User: Which surface of the target does this nanobody cover? The target is the C-terminal domain of an alpha-L-rhamnosidase-type protein from Companilactobacillus kimchii.

Target sequence: MVENIGGLSPIDPGYRKFKVVIPNDSRFSSSKLNYQSSNGLIKVNWKRVADKLMVQIHVPFNTTAQLIIKRKIKELGSGDYEFNV

Starting nanobody (VHH) sequence: QVKLEESGGGSVQTGGSLRLTCAASGRTFSLYSMGWFRQAPGKEREFVSGIDWDGQLTGYADSVKGRFTISRDNAKNTVDLQMNSLKPEDTAIYYCAAQEGDDRGLLYGAFDYWGQGTQVTVSS

The predicted pose of the binder on its target:
Amino acid sequence: MVENIGGLSPIDPGYRKFKVVIPNDSRFSSSKLNYQSSNGLIKVNWKRVADKLMVQIHVPFNTTAQLIIKRKIKELGSGDYEFNV
Amino acid sequence: QVKLEESGGGSVQTGGSLRLTCAASGRTFSLYSMGWFRQAPGKEREFVSGIDWDGQLTGYADSVKGRFTISRDNAKNTVDLQMNSLKPEDTAIYYCAAQEGDDRGLLYGAFDYWGQGTQVTVSS
Repeated sequence: MVENIGGLSPIDPGYRKFKVVIPNDSRFSSSKLNYQSSNGLIKVNWKRVADKLMVQIHVPFNTTAQLIIKRKIKELGSGDYEFNV
Repeated sequence: QVKLEESGGGSVQTGGSLRLTCAASGRTFSLYSMGWFRQAPGKEREFVSGIDWDGQLTGYADSVKGRFTISRDNAKNTVDLQMNSLKPEDTAIYYCAAQEGDDRGLLYGAFDYWGQGTQVTVSS
């Protein structure tokens, strides 16, 4: 059961498009997720330090991601990103 | 409805710094999330950095994180990109872009308004 782990779920088959929900629950301070999809390795790391949230995400070549962070939706093309909230 | 003008481009040596400024004309600047994109010759325009309308969320391409800092001043209707530790691979035309709201992606098709671009050249 690797789908829907750590807020990661597919939108399109094979994770050609996928969704990442960063939890808004203060009981958790960090997460690391590596998921090998048929369309490439997806990486999602996040941590909370004090009042700040940092998210690092790797979106595989020829895929897109929908990142949900603090009720905001960010659609991402392939690449590597760091978000700070 | 918003016009964007970039400034601050130029030539520097590897390891140097530049500060790009994007000036927006319009009374509704605070409604826009802003981004910086760049395009090197023969390559597609790529995302560099973005900042939401309220400044609370910032984003960076991994290739520039820790070296570039985005900020905005809604009173002056500007967004800046401070570029430190520049490398030859940062050479490109840099474009300022705007999208209304904060519920949009970072794909360049999600941005409605674009500046004319400013050249940044980093020599070894």

Advisor: It covers the last stretch of the target chain, where two strands joined by a short loop present a mix of charged and hydrophobic side chains. The structures and binding effects discussed here all come from computation, and none is an experimental result. Numbering runs sequentially along each chain and follows no antibody scheme.

In the nanobody's CDR2, Asp52 forms a salt bridge with target Lys74, and Leu57 rests against target Lys74 and Phe83. In CDR3, Asp102 pairs with the charge of target Lys72 and hydrogen bonds to the backbone of Lys74. Binder Leu106 makes a backbone-to-backbone hydrogen bond with target Glu75 and lies against target Tyr81, as does framework Phe47.

User: Call the best design at any point the parent. What does the replacement L106N in CDR3 do to the starting design?

Advisor: Predicted affinity decreases sharply. Leu106 supplies both a backbone bond to target Glu75 and a nonpolar surface against Tyr81, whereas the asparagine variant cannot be placed reliably on the target. Asparagine could in principle keep the backbone bond, so the likelier problem is a polar amide facing the aromatic ring.

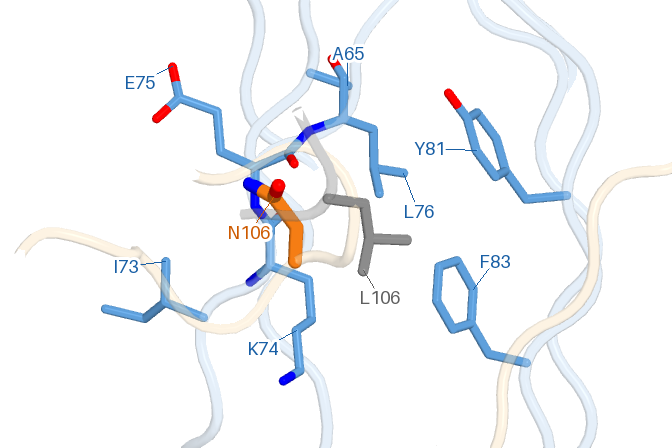
L106N is laid onto the earlier design's pose near target Glu75, Leu76 and Tyr81, with the old side chain gray, the new one orange and target residues blue. These views use one predicted model apiece and draw its polar contacts as dashes; the text follows the consensus of the predictions, so the two can differ.

User: What about L57F in CDR2?

Advisor: It is a much poorer predicted binder, with no dependable pose. Binder Leu57 sits against target Lys74 and Phe83. Phenylalanine is also hydrophobic, but its ring is larger and flat, which suggests that shape matters here.

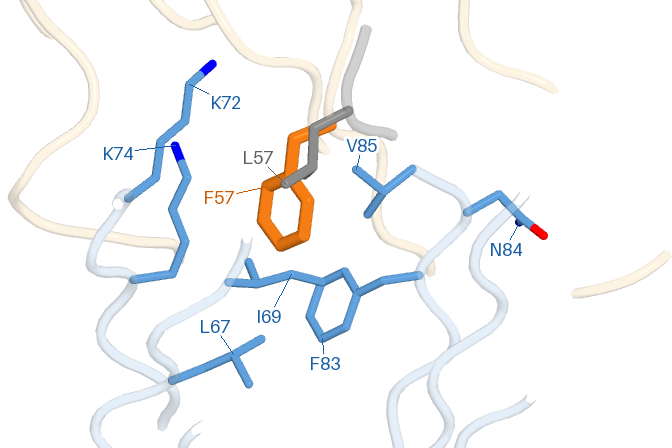
L57F is shown with target residues including Lys72, Lys74 and Phe83.

User: How does D103Y in CDR3 fare?

Advisor: The modelled interaction gets far weaker. Binder Asp103 only grazes target Ile73, yet with tyrosine the complex no longer settles into a clear arrangement. So light a contact does not explain the result. Losing a negative charge near the target's lysines could contribute, as could the added bulk.

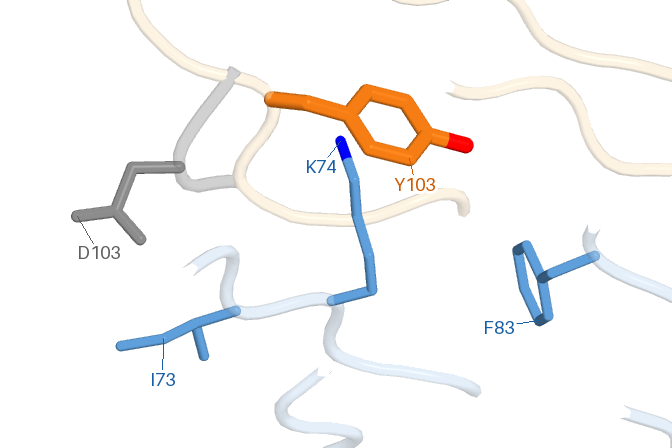
D103Y is laid onto the earlier design's pose beside target Ile73, Lys74 and Phe83.

User: And L107F, further along that loop?

Advisor: This replacement is predicted to be strongly deleterious. Binder Leu107 brushes target Glu75, Leu76 and Gly77, where the strand runs into the loop, and the phenylalanine variant has no trustworthy pose. A rigid ring may be hard to accommodate there, although the faint original contacts leave the cause open.

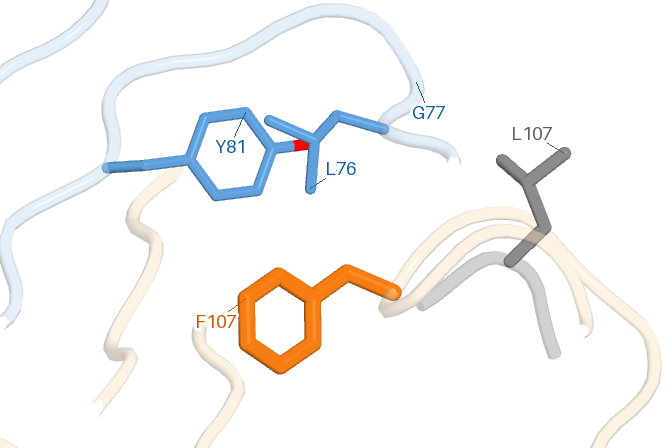
L107F appears with target Leu76, Gly77 and Tyr81.

User: What happens with R104K, also in CDR3?

Advisor: Predicted affinity is essentially unchanged. Binder Arg104 skims target Ile73 and Glu75, and lysine skims only Glu75. Both side chains are long and positive, and arginine's guanidinium group seems to add little here. The parent keeps arginine.

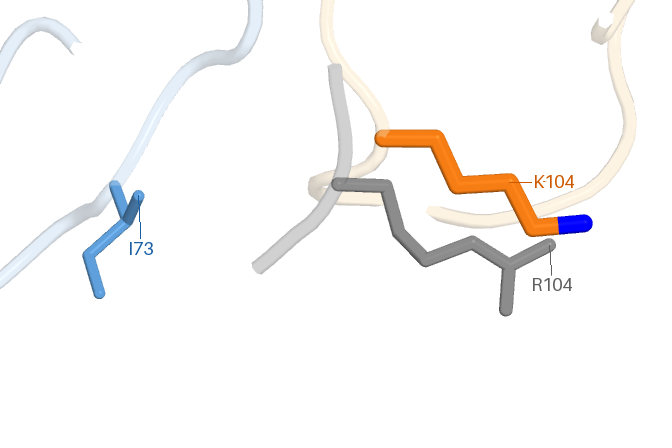
R104K is drawn next to target Ile73.

User: Back in CDR2, what is the effect of G59N?

Advisor: It underperforms in silico by a wide margin. Binder Gly59 has no consistent contact with the target, but the asparagine variant loses a well-defined pose. Glycine takes up minimal room and allows unusual backbone angles, and either property could matter.

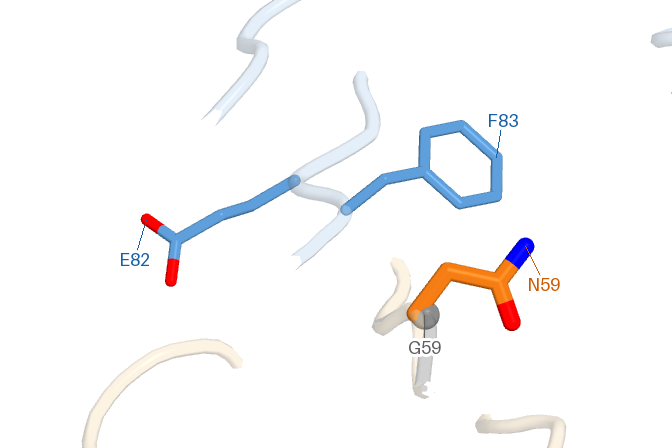
G59N is laid onto the earlier design's pose near target Glu82 and Phe83.

User: How does G59L compare with the parent?

Advisor: The leucine variant is a far poorer predicted binder, and its placement is also uncertain. With a polar and a nonpolar side chain giving the same result, polarity is unlikely to be the issue.

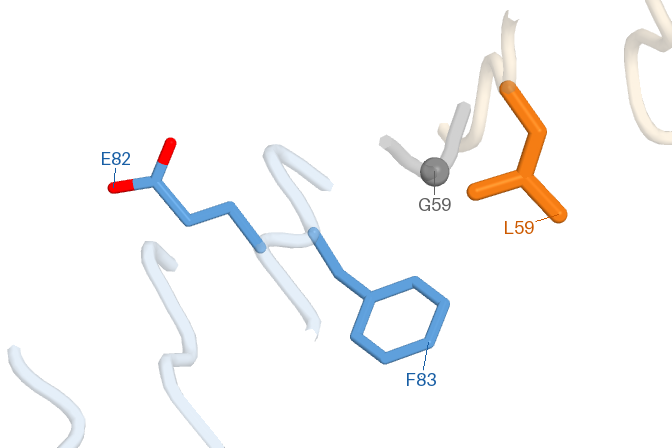
G59L is shown alongside target Glu82 and Phe83.

User: And G59Y?

Advisor: Predicted affinity again decreases steeply, and no reliable pose emerges. There is no glycine contact to lose, so the inference from all three variants is that this position needs to stay small or flexible, perhaps to let CDR2 lie close to the target strand. The starting design is still the parent.

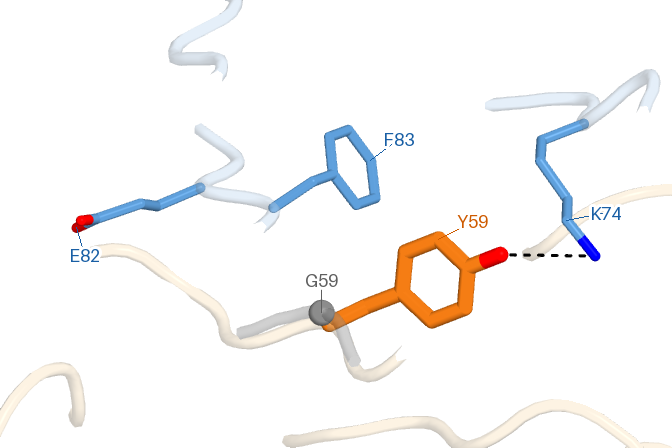
G59Y is shown with target Lys74, Glu82 and Phe83.

User: What does T58I do, one position earlier?

Advisor: The modelled interaction gets stronger. Binder Thr58 makes only glancing contact with target Glu82, while Ile58 forms a backbone-to-backbone hydrogen bond with it. The side chain does not make that bond, so its effect is presumably indirect. Isoleucine keeps threonine's beta branching, which suits an extended strand, and replacing the hydroxyl with a nonpolar group may help seat this segment. T58I is carried forward as the new parent.

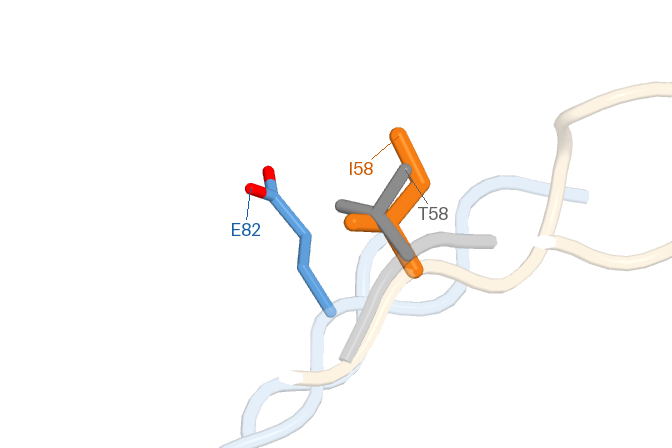
T58I is shown at target Glu82, with the old binder laid onto the new pose.

User: On that parent, how does L106Q do?

Advisor: It is predicted to be highly deleterious. Leu106 still bonds to the backbone of target Glu75 and leans on Tyr81, and the glutamine variant has no convincing pose. Glutamine reaches further than asparagine yet fares similarly, which supports the idea that Tyr81 needs a nonpolar partner here.

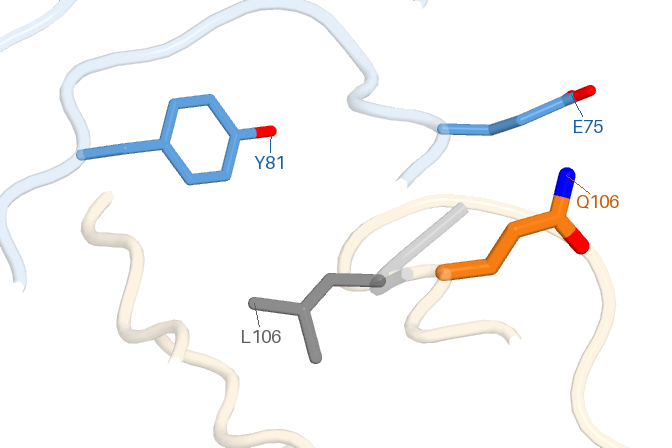
L106Q is drawn with target Glu75 and Tyr81.

User: What about L57M?

Advisor: The variant underperforms badly in silico. In this parent, binder Leu57 nestles against target Lys74, Tyr81 and Phe83, but with methionine the binder's position becomes uncertain. Methionine is hydrophobic and similar in size, though unbranched and more flexible. Together with the phenylalanine result, this points to a preference for leucine's compact, branched shape.

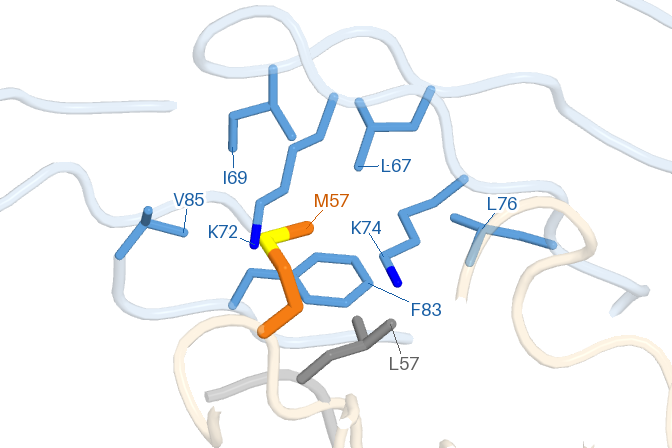
L57M is shown among target residues including Lys74, Leu76 and Phe83.

User: How does R104K behave with Ile58 present?

Advisor: It is predicted to be neutral. Binder Arg104 lightly touches target Glu75, and lysine lightly touches Ile73 and Glu75. Neither engages the target closely, so the result is unsurprising, and arginine stays.

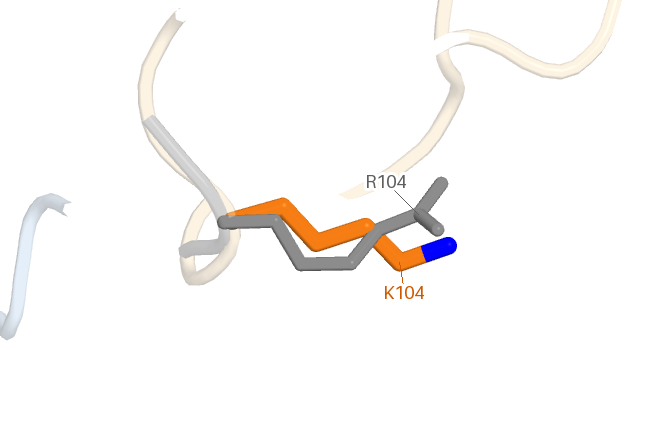
R104K is shown with no target residue close enough to be drawn.

User: What comes of Q56S+D112E, in CDR2 and CDR3 respectively?

Advisor: The pair makes a better predicted binder. Binder Gln56 lies against target Phe83, Asn84 and Val85 and shares a backbone hydrogen bond with Asn84. The smaller Ser56 keeps that bond and the Phe83 contact while giving up the other packing. At binder position 112, neither aspartate nor glutamate contacts the target consistently. No new contact at either position explains the gain, and neither replacement is tested alone, so the credit cannot be divided. Both enter the parent.

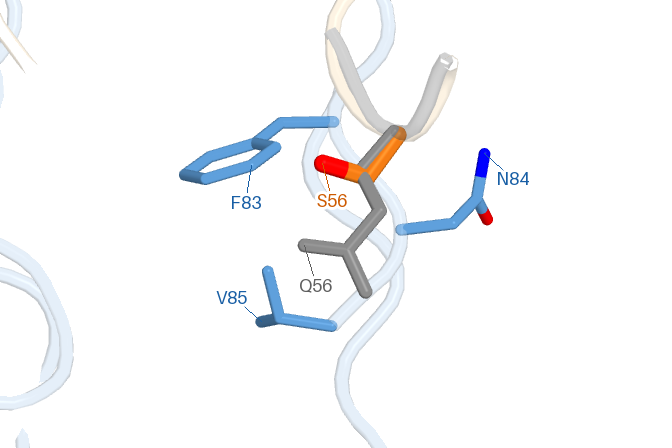
Q56S is shown with target Phe83, Asn84 and Val85.

User: What is the outcome of L57F+D102Y?

Advisor: Predicted affinity decreases greatly, and the variant has no dependable pose. In the parent, binder Leu57 contacts target Lys74, Tyr81 and Phe83, while binder Asp102 forms a salt bridge with Lys72 that uncharged tyrosine cannot make. L57F alone is strongly deleterious in the starting design's predictions and might account for this result too, so the effect of D102Y remains unknown.

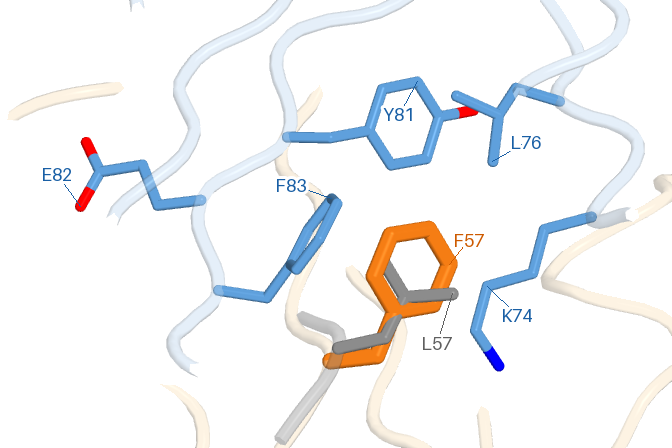
L57F is shown with target residues including Lys74, Tyr81 and Phe83.

User: And L57Y by itself?

Advisor: The modelled interaction gets much weaker, again without a clear pose. Tyrosine brings a ring and a hydroxyl to the spot where leucine meets target Lys74, Tyr81 and Phe83. Neither aromatic side chain nor methionine substitutes for leucine, so a close steric fit is the most plausible reading.

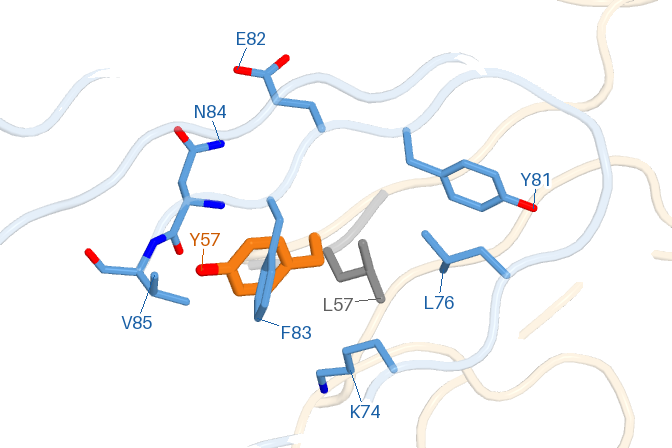
L57Y is laid onto the earlier design's pose near target residues including Lys74, Tyr81 and Phe83.

User: What does Y108H in CDR3 do?

Advisor: It outperforms the parent in silico. Binder Tyr108 has no lasting contact with the target. His108 settles against target Gly77 and Ser78 and hydrogen bonds to the Ser78 backbone and to Tyr81. Its smaller ring, with nitrogens that can donate or accept hydrogen bonds, appears to suit the exposed polar groups around this loop.

The interface shifts elsewhere too. Binder Leu57 now reaches target Leu76, and binder Arg104 and Leu106 gain backbone bonds with target Glu75 and Gly77 respectively. Framework Phe47 loses its contact with target Tyr81. The predicted gain may reflect this whole rearrangement, and His108 joins the parent.

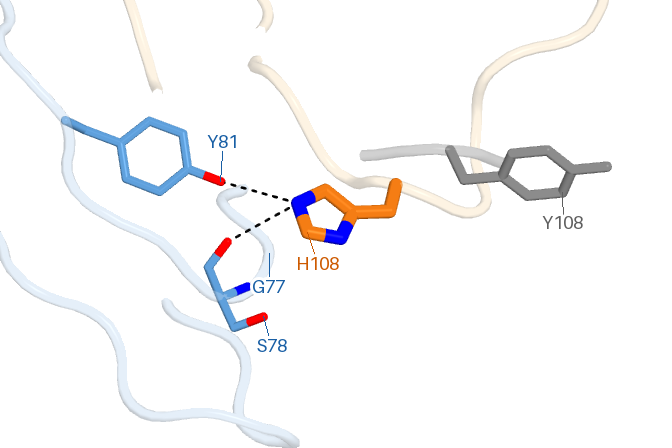
Y108H is shown with target Gly77, Ser78 and Tyr81.

User: What does R104K do in this parent?

Advisor: Predicted affinity stays about level. Binder Arg104 has a backbone-to-backbone hydrogen bond with target Glu75, whereas lysine merely brushes that residue. The bond disappears without an evident cost, suggesting that the interface does not depend heavily on it. Arginine is retained.

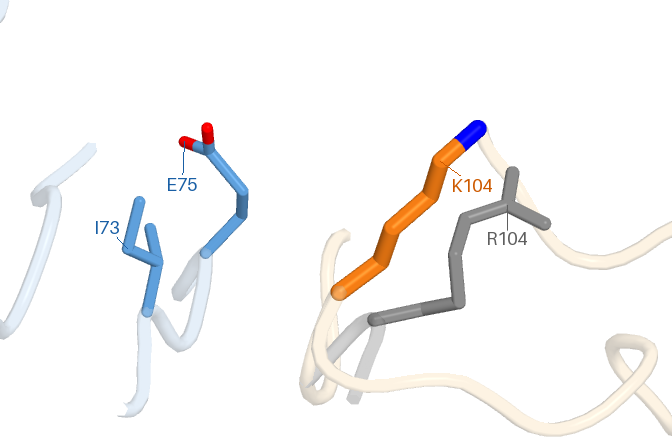
R104K is drawn with target Ile73 and Glu75.

User: Which design comes out best overall?

Advisor: The one carrying Q56S+T58I+Y108H+D112E. It is a far better predicted binder than the starting design, and its interface is modelled with confidence.

Final nanobody sequence: QVKLEESGGGSVQTGGSLRLTCAASGRTFSLYSMGWFRQAPGKEREFVSGIDWDGSLIGYADSVKGRFTISRDNAKNTVDLQMNSLKPEDTAIYYCAAQEGDDRGLLHGAFEYWGQGTQVTVSS

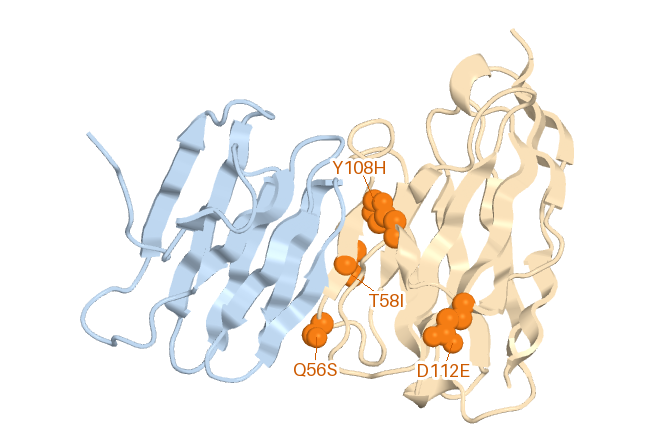
The whole final complex is shown with the target pale blue, the binder pale orange and the side chains that differ from the start as orange spheres.

User: What does this target want from a binder?

Advisor: The predictions favor backbone pairing along both target strands. On one side, binder Ser56, Ile58 and Tyr60 bond to the backbone of target Asn84, Glu82 and Asp80 respectively. On the other, binder Arg104, Leu106 and Leu107 bond to that of Glu75, with Leu106 also reaching Gly77.

For side chains, they favor leucine at binder position 57, against target Lys74, Leu76, Tyr81 and Phe83, and at 106, against Tyr81. They also favor leucine over phenylalanine at 107, which ends up against target Thr64 and Glu75, isoleucine over threonine at 58, and histidine over tyrosine at 108, beside the target's loop. Position 104 accepts arginine or lysine, while Ser56 and Glu112 are supported only as a pair.

Charge pairing completes the modelled interface. Binder Asp52 and Asp103 form salt bridges with target Lys74, and binder Lys65 forms one with target Asp80. Binder Asp62 also lies near Asp80, a possible repulsion that no trial tests.

The predictions argue against aromatic rings or methionine at binder position 57, polar amides at 106, tyrosine at 103, and any of the tested side chains in place of Gly59, even though that glycine makes no consistent contact of its own.